# Nanobody mutants against large ribosomal subunit protein uL29

Target, uL29: MKANELRALDDAQLREKLAEYKVELFNLRFQKATGKLTNTARPRLVKKEIARILTILRERELAQAELG

Starting nanobody (both chains are numbered sequentially): QVQLVESGGGSVQAGGSLRLSCAASGSTSSIGFMGWYRQAPGKQRELVAAINSEGITKYADFVKGRFTISRDNAKNTVYLQMNSLKPEDTAVYYCKAEDFDVYDDDDDIDYWGQGTQVTVSS

All structures and outcomes described here are computed predictions rather than experimental measurements.

## Lys58Gly + Tyr103Phe

In the starting binder, CDR2 Lys58 rests against target Phe26 and Phe30, and CDR3 Tyr103 against target Ala51. The double mutant is a better predicted binder and becomes the incumbent. Gly58 only grazes the two rings, while Phe103 adds target Leu54 to its contacts. Losing the hydroxyl may suit this nonpolar patch, but neither mutation is tested alone.

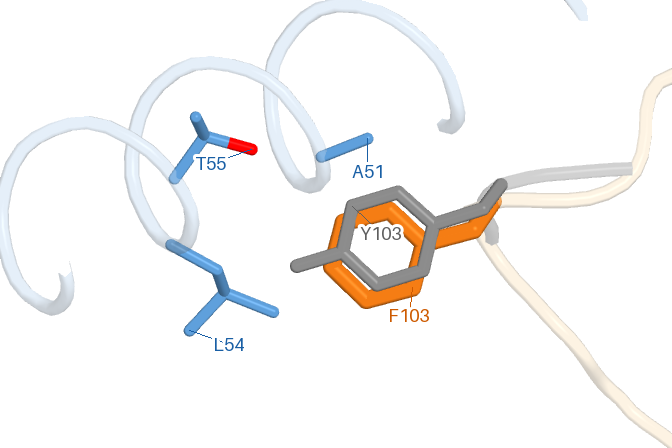
Tyr103Phe beside Ala51, Leu54 and Thr55, with the old side chain gray, the new one orange and target residues blue. Here and below, any dashes link polar atoms that lie close in one sampled model; the text counts only contacts that most of the models share.

## Asp99Thr

Binder Asp99, in CDR3, has no stable contact with the target. Its replacement is predicted to be neutral, and the incumbent stays. Thr99 only brushes target Arg29, apparently too lightly to matter here.

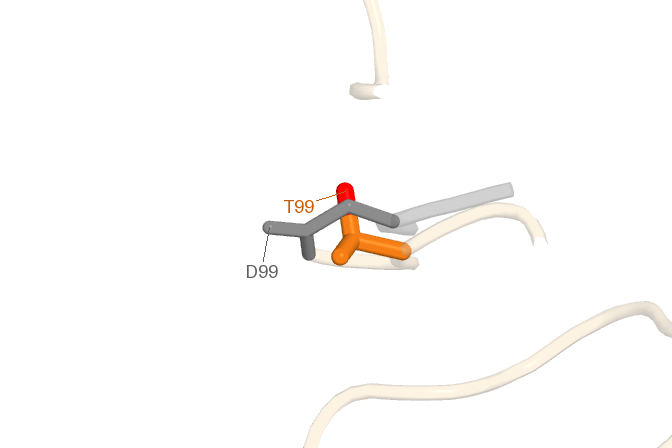
Asp99Thr, with no target residue near enough to draw.

## Phe100Ile + Val102Gln

In CDR3, Phe100 packs against target Leu25 and Lys47, and Val102 against target Ile50 and Ala51. Predicted affinity decreases, so the pair is dropped. Ile100 makes a backbone hydrogen bond to target Arg29, while Gln102 scarcely reaches the target. Binder Phe103 moves from target Ala51 and Leu54 to Leu28, Arg29 and Lys32, and binder Glu98 loses its salt bridge to Arg29. A smaller side chain and a polar one together probably unseat the loop from its hydrophobic patch.

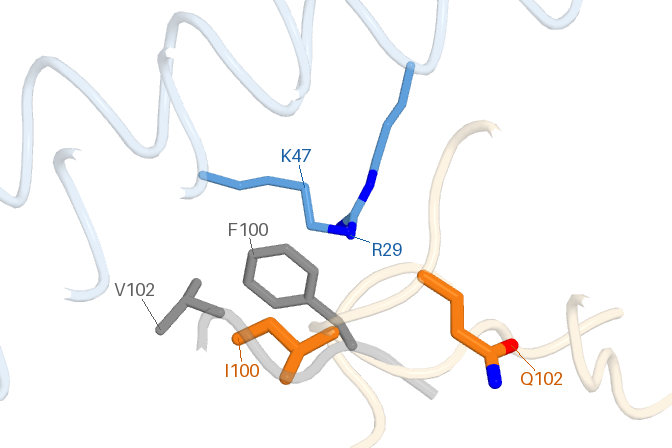
Phe100Ile + Val102Gln near target Arg29 and Lys47, with the old binder superposed on the new pose.

## Val102Pro

Binder Val102 sits on the helical target residues Ile50 and Ala51. Proline leaves predicted affinity essentially unchanged and is not adopted. It keeps both contacts, as might be expected of another compact, nonpolar residue. Binder Phe100 gains target Ile50, framework Leu47 gains target Ala33, and the binder's Asp101 backbone hydrogen-bonds to target Lys47, all without evident benefit.

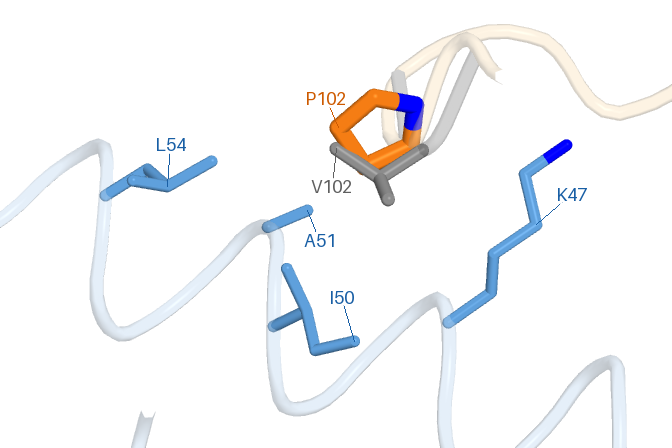
Val102Pro with target Lys47, Ile50, Ala51 and Leu54.

## Val102Pro + Asp104Ser

The same proline is paired with a mutation at CDR3 Asp104, which lightly touches target Lys47. The combination is predicted to be neutral and is set aside. Pro102 packs on target Ala51 but not Ile50, and Ser104 remains marginal to Lys47, suggesting that the aspartate's charge contributes little.

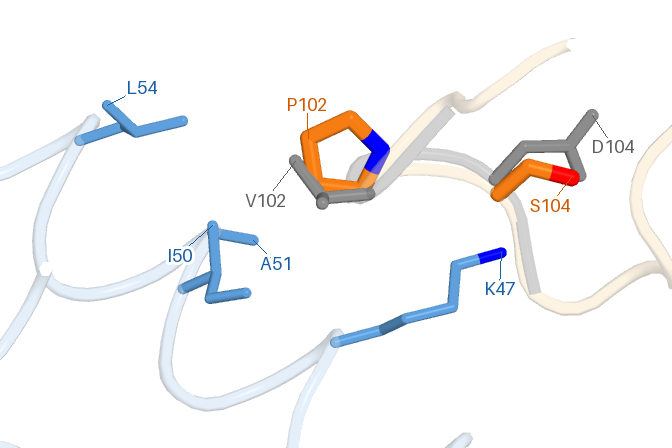
Val102Pro + Asp104Ser with target Lys47, Ile50, Ala51 and Leu54.

## Ile56Leu + Val102Pro + Asp104Ser

This mutant adds to the previous pair a change at CDR2 Ile56, which contacts target Val23 and Phe26. It is neither a better nor a poorer predicted binder, and the incumbent stands. Leu56 covers the same residues, as befits a hydrophobic isomer. Backbone hydrogen bonds from binder Ser104 to target Lys47 and binder Asp105 to target Arg44 appear without a net gain.

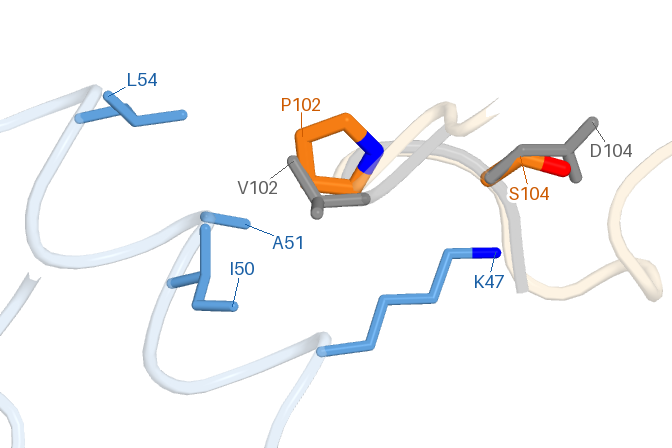
Val102Pro + Asp104Ser in the triple mutant, with target Lys47, Ile50, Ala51 and Leu54.

## Thr57Val

CDR2 Thr57 lies at the fringe of target Phe26. Valine is expected to have no appreciable effect on affinity and is not kept. Similar in shape, it stays just as peripheral, so its extra hydrophobicity probably goes unused.

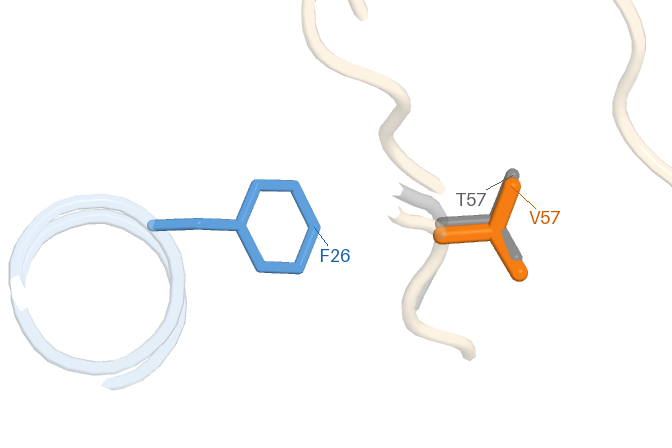
Thr57Val beside target Phe26.

## Ile56Leu + Val102Pro

Binder Ile56, on target Val23 and Phe26, and Val102, on target Ile50 and Ala51, are now replaced while Asp104 is retained. Predicted affinity holds level, leaving the incumbent in place. Both new residues keep their predecessors' partners, consistent with conservative exchanges.

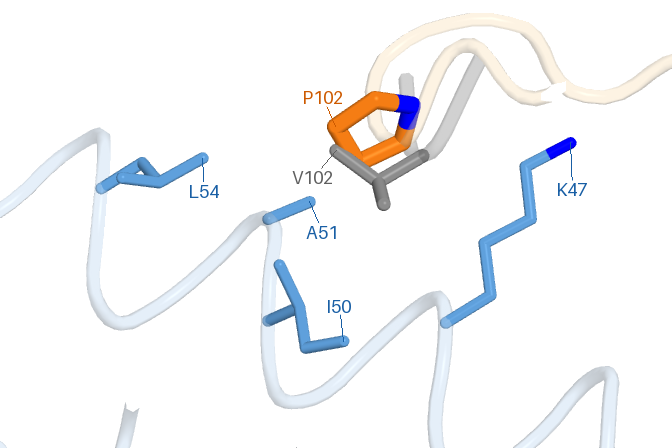
Val102Pro in the double mutant, with target Lys47, Ile50, Ala51 and Leu54.

## Asn52Phe

CDR2 Asn52 packs against target Phe26. The mutation is predicted to be strongly deleterious and is rejected. No reliable binding pose emerges, so new contacts cannot be assigned. A bulky ring may not fit where several binder residues already surround Phe26.

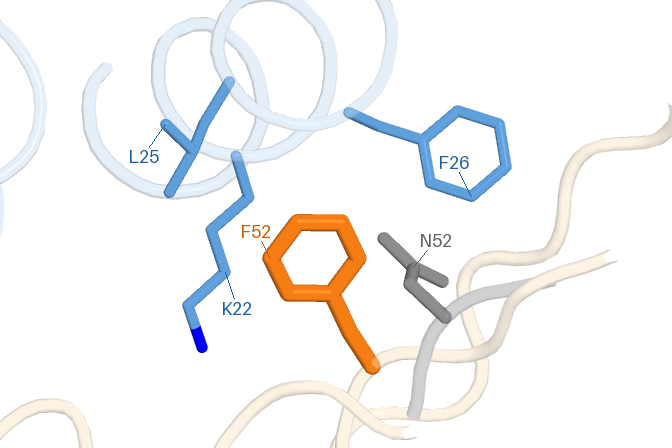
Asn52Phe with target Lys22, Leu25 and Phe26.

## Ile56Leu + Asp99Thr + Val102Pro

Binder Ile56 and Val102, both on nonpolar target patches, are mutated together with the non-contacting Asp99. Predicted affinity increases, and the triple mutant becomes the incumbent. Leu56 and Pro102 preserve the earlier packing, Thr99 forms a backbone hydrogen bond to target Arg29, and the additional contacts seen with Val102Pro alone return. Because Asp99Thr and the other pair are each predicted to be neutral, the gain seems to require the combination, perhaps through the shape of CDR3.

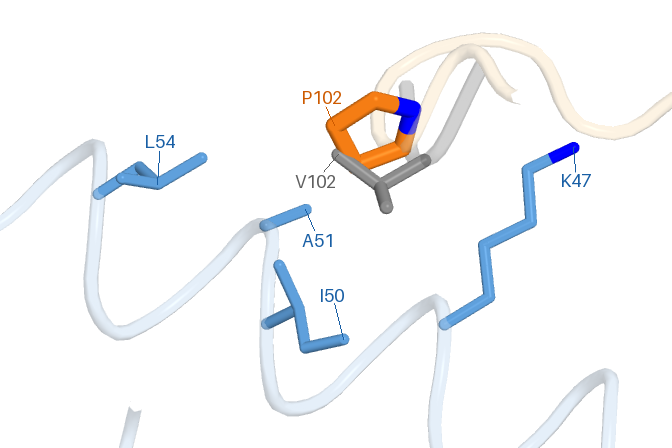
Val102Pro in the mutant also carrying Leu56 and Thr99, with target Lys47, Ile50, Ala51 and Leu54.

## Gly32Gln

CDR1 Gly32 makes glancing contact with target Arg29. Glutamine is expected to reduce affinity and is discarded. It finds no lasting partner, while binder Phe100 loses its packing on Arg29 and binder Asp106 its backbone bond to target Lys47. A side chain here may disturb the neighboring CDR3.

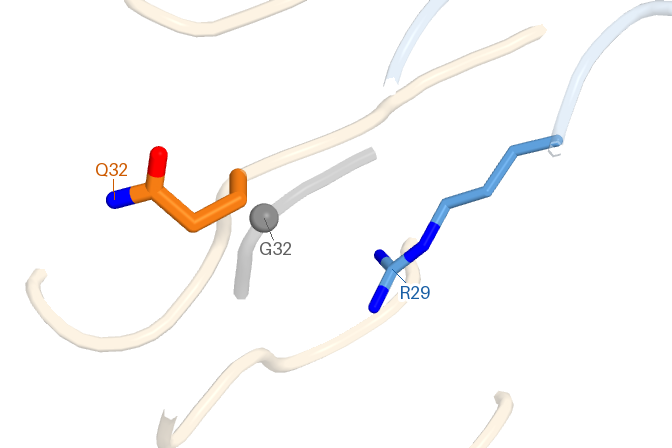
Gly32Gln near target Arg29.

## Gly32Leu + Phe100Leu

Binder Gly32 is mutated along with Phe100, which spans target Leu25, Arg29, Lys47 and Ile50. The result is a much poorer predicted binder and is not retained. The pose shifts: Leu32 skims target Lys22 and Leu25, and Leu100 packs only on target Ile50 and Ala51. Binder Ser53 gains a hydrogen bond to Lys22, but the backbone bonds of binder Thr99 and Asp101 vanish, as does framework Leu47's contact with target Thr34. Crowding at position 32 and loss of the ring may both contribute.

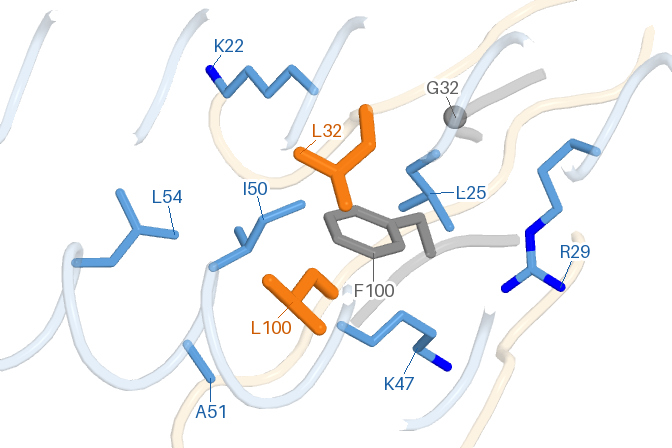
Gly32Leu + Phe100Leu with target residues including Leu25, Arg29, Lys47 and Ile50.

## Asp106Glu + Ile109Thr

In CDR3, Asp106 hydrogen-bonds to target Lys47 through the backbone, and Ile109 has no persistent target contact. The pair is predicted to be neutral, so the incumbent remains. Glu106 keeps the bond, which needs no particular side chain, and Thr109 stays out of contact. A new salt bridge between binder Asp61 and target Lys36 brings no evident advantage.

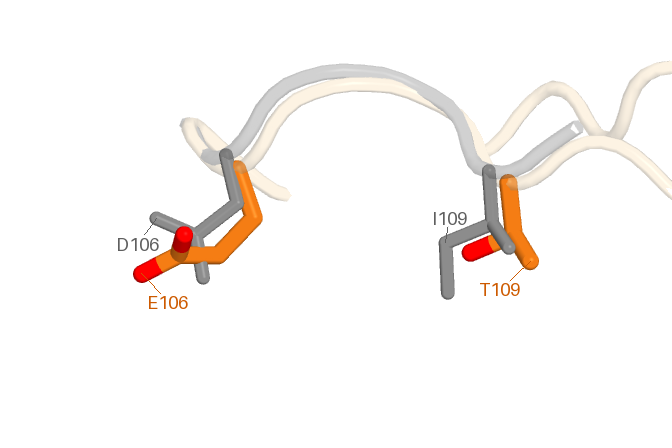
Asp106Glu + Ile109Thr, with no target residue within drawing range.

## Asp108Tyr

CDR3 Asp108 forms salt bridges with target Arg29 and Lys47. With tyrosine, predicted affinity decreases, and the aspartate is kept. Tyr108 packs on Arg29 but cannot pair with either charge, the likely cause. Binder Thr99 and Phe100 also lose their hold on Arg29, and the reappearing bridge from binder Asp61 to target Lys36 does not compensate.

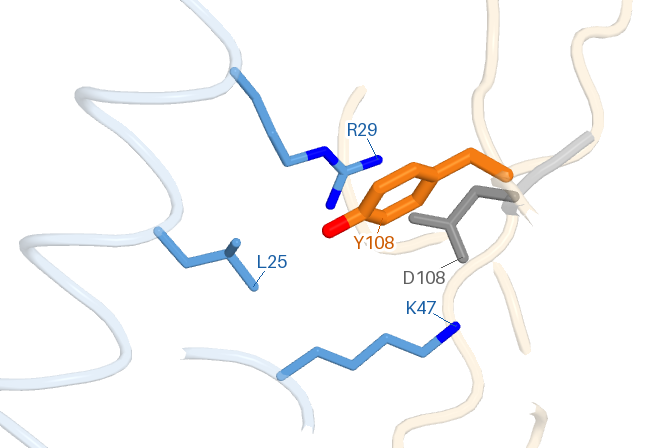
Asp108Tyr with target Leu25, Arg29 and Lys47.

## Met34Thr

Binder Met34, in CDR1, does not steadily touch the target. Threonine is expected to enhance affinity, and this mutant becomes the incumbent. The new residue makes no contact either, but adjacent Phe33 now packs on target Phe30. The effect is probably indirect, through the positioning of CDR1.

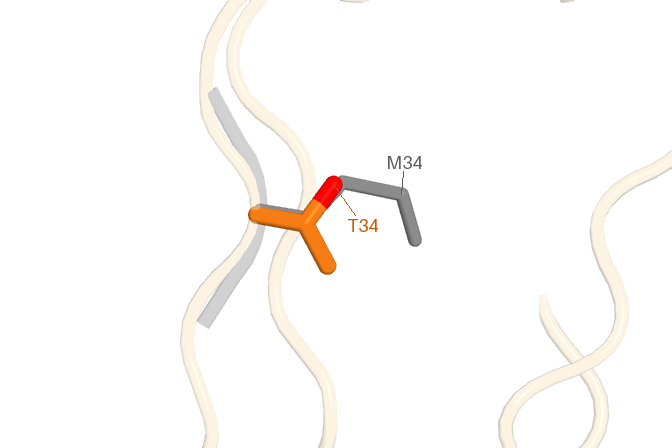
Met34Thr, with no target residue close enough to show.

## Asp104Ser

In the incumbent, Asp104 makes a backbone hydrogen bond to target Lys47. Serine is predicted to be neutral and is not carried forward. The bond persists, again suggesting that this position's charge is dispensable.

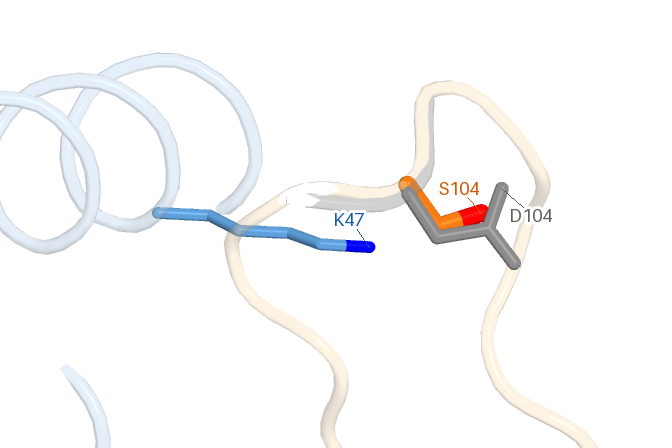
Asp104Ser beside target Lys47.

## Thr99Lys + Pro102Tyr

Binder Thr99 bonds through the backbone to target Arg29, and Pro102 rests on target Ile50 and Ala51. This mutant is a poorer predicted binder and is dropped. Lys99 loses contact, while Tyr102 packs on target Lys47, Ile50 and Leu54. Binder Asp105 gains a salt bridge to target Lys48, but binder Phe100 leaves Ile50 and Asp106 loses its bond to Lys47. Either positive charge near Arg29 or bulk at position 102 could be responsible.

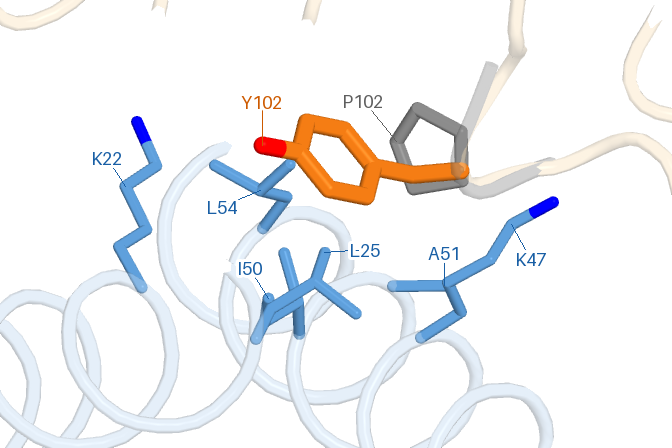
Thr99Lys + Pro102Tyr with target residues including Lys47, Ile50, Ala51 and Leu54.

## Thr99Asp

This mutation restores the starting residue at binder position 99, where threonine makes the backbone bond to target Arg29. The reversion is predicted to be deleterious, so Thr99 stays. Asp99 keeps the bond, and the contacts do not explain the loss. Threonine evidently matters in this background, despite its earlier predicted neutrality.

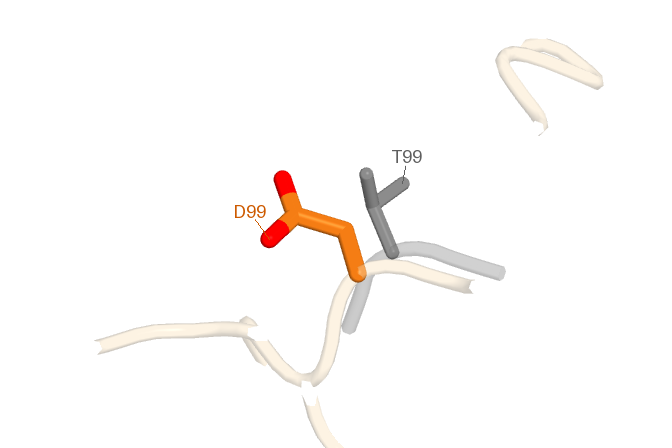
Thr99Asp, with no target residue near enough to draw.

## Pro102Trp

Binder Pro102 covers target Ile50 and Ala51. Tryptophan is expected to reduce affinity and is rejected. It reaches further, adding target Leu25, Lys47 and Leu54, and binder Asp105 gains a salt bridge to target Arg44. However, binder Phe100 loses Lys47 and Ile50, and Thr99 its bond to target Arg29. The large ring probably takes space that Phe100 uses more productively.

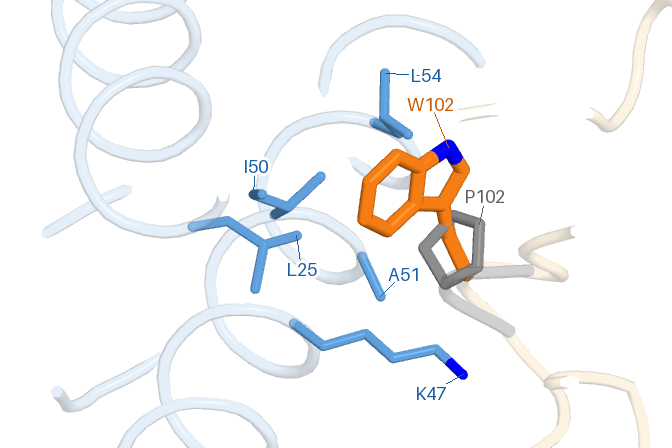
Pro102Trp with target Leu25, Lys47, Ile50, Ala51 and Leu54.

## Final design and target preferences

The best design carries Met34Thr + Ile56Leu + Lys58Gly + Asp99Thr + Val102Pro + Tyr103Phe. It is a far better predicted binder than the start, with a moderately confident modelled interface.

Final sequence: QVQLVESGGGSVQAGGSLRLSCAASGSTSSIGFTGWYRQAPGKQRELVAAINSEGLTGYADFVKGRFTISRDNAKNTVYLQMNSLKPEDTAVYYCKAETFDPFDDDDDIDYWGQGTQVTVSS

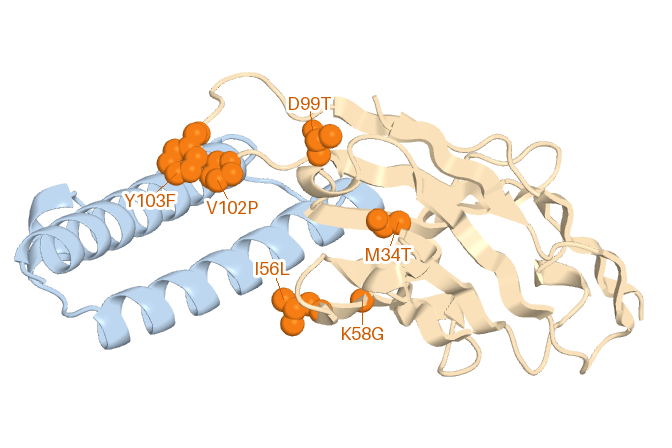
The final complex, with the target pale blue, the binder pale orange and side chains that differ from the start as orange spheres.

The predictions favor close, largely nonpolar packing around target Phe26 and Phe30, supplied by binder Phe33, Leu47, Ala50, Asn52 and either leucine or isoleucine at 56. On the target surface from Leu25 to Ile50, Ala51 and Leu54, they favor binder phenylalanines at 100 and 103 flanking a compact residue at 102, although both phenylalanines are varied only alongside other mutations.

Acidic side chains suit the basic target residues where they pair directly: binder Asp108 with Arg29 and Lys47, and the untested Glu54 with Lys22. Binder positions 104 and 106 bond through the backbone and tolerate serine and glutamate, respectively. Threonine is favored at binder positions 34 and 99, probably for indirect reasons.

The predictions argue against replacing binder Gly32 with larger residues, placing bulky aromatics at 52 or 102, or removing the charge at 108. Added contacts tend not to help when they come at the expense of those already made with target Arg29 and Lys47.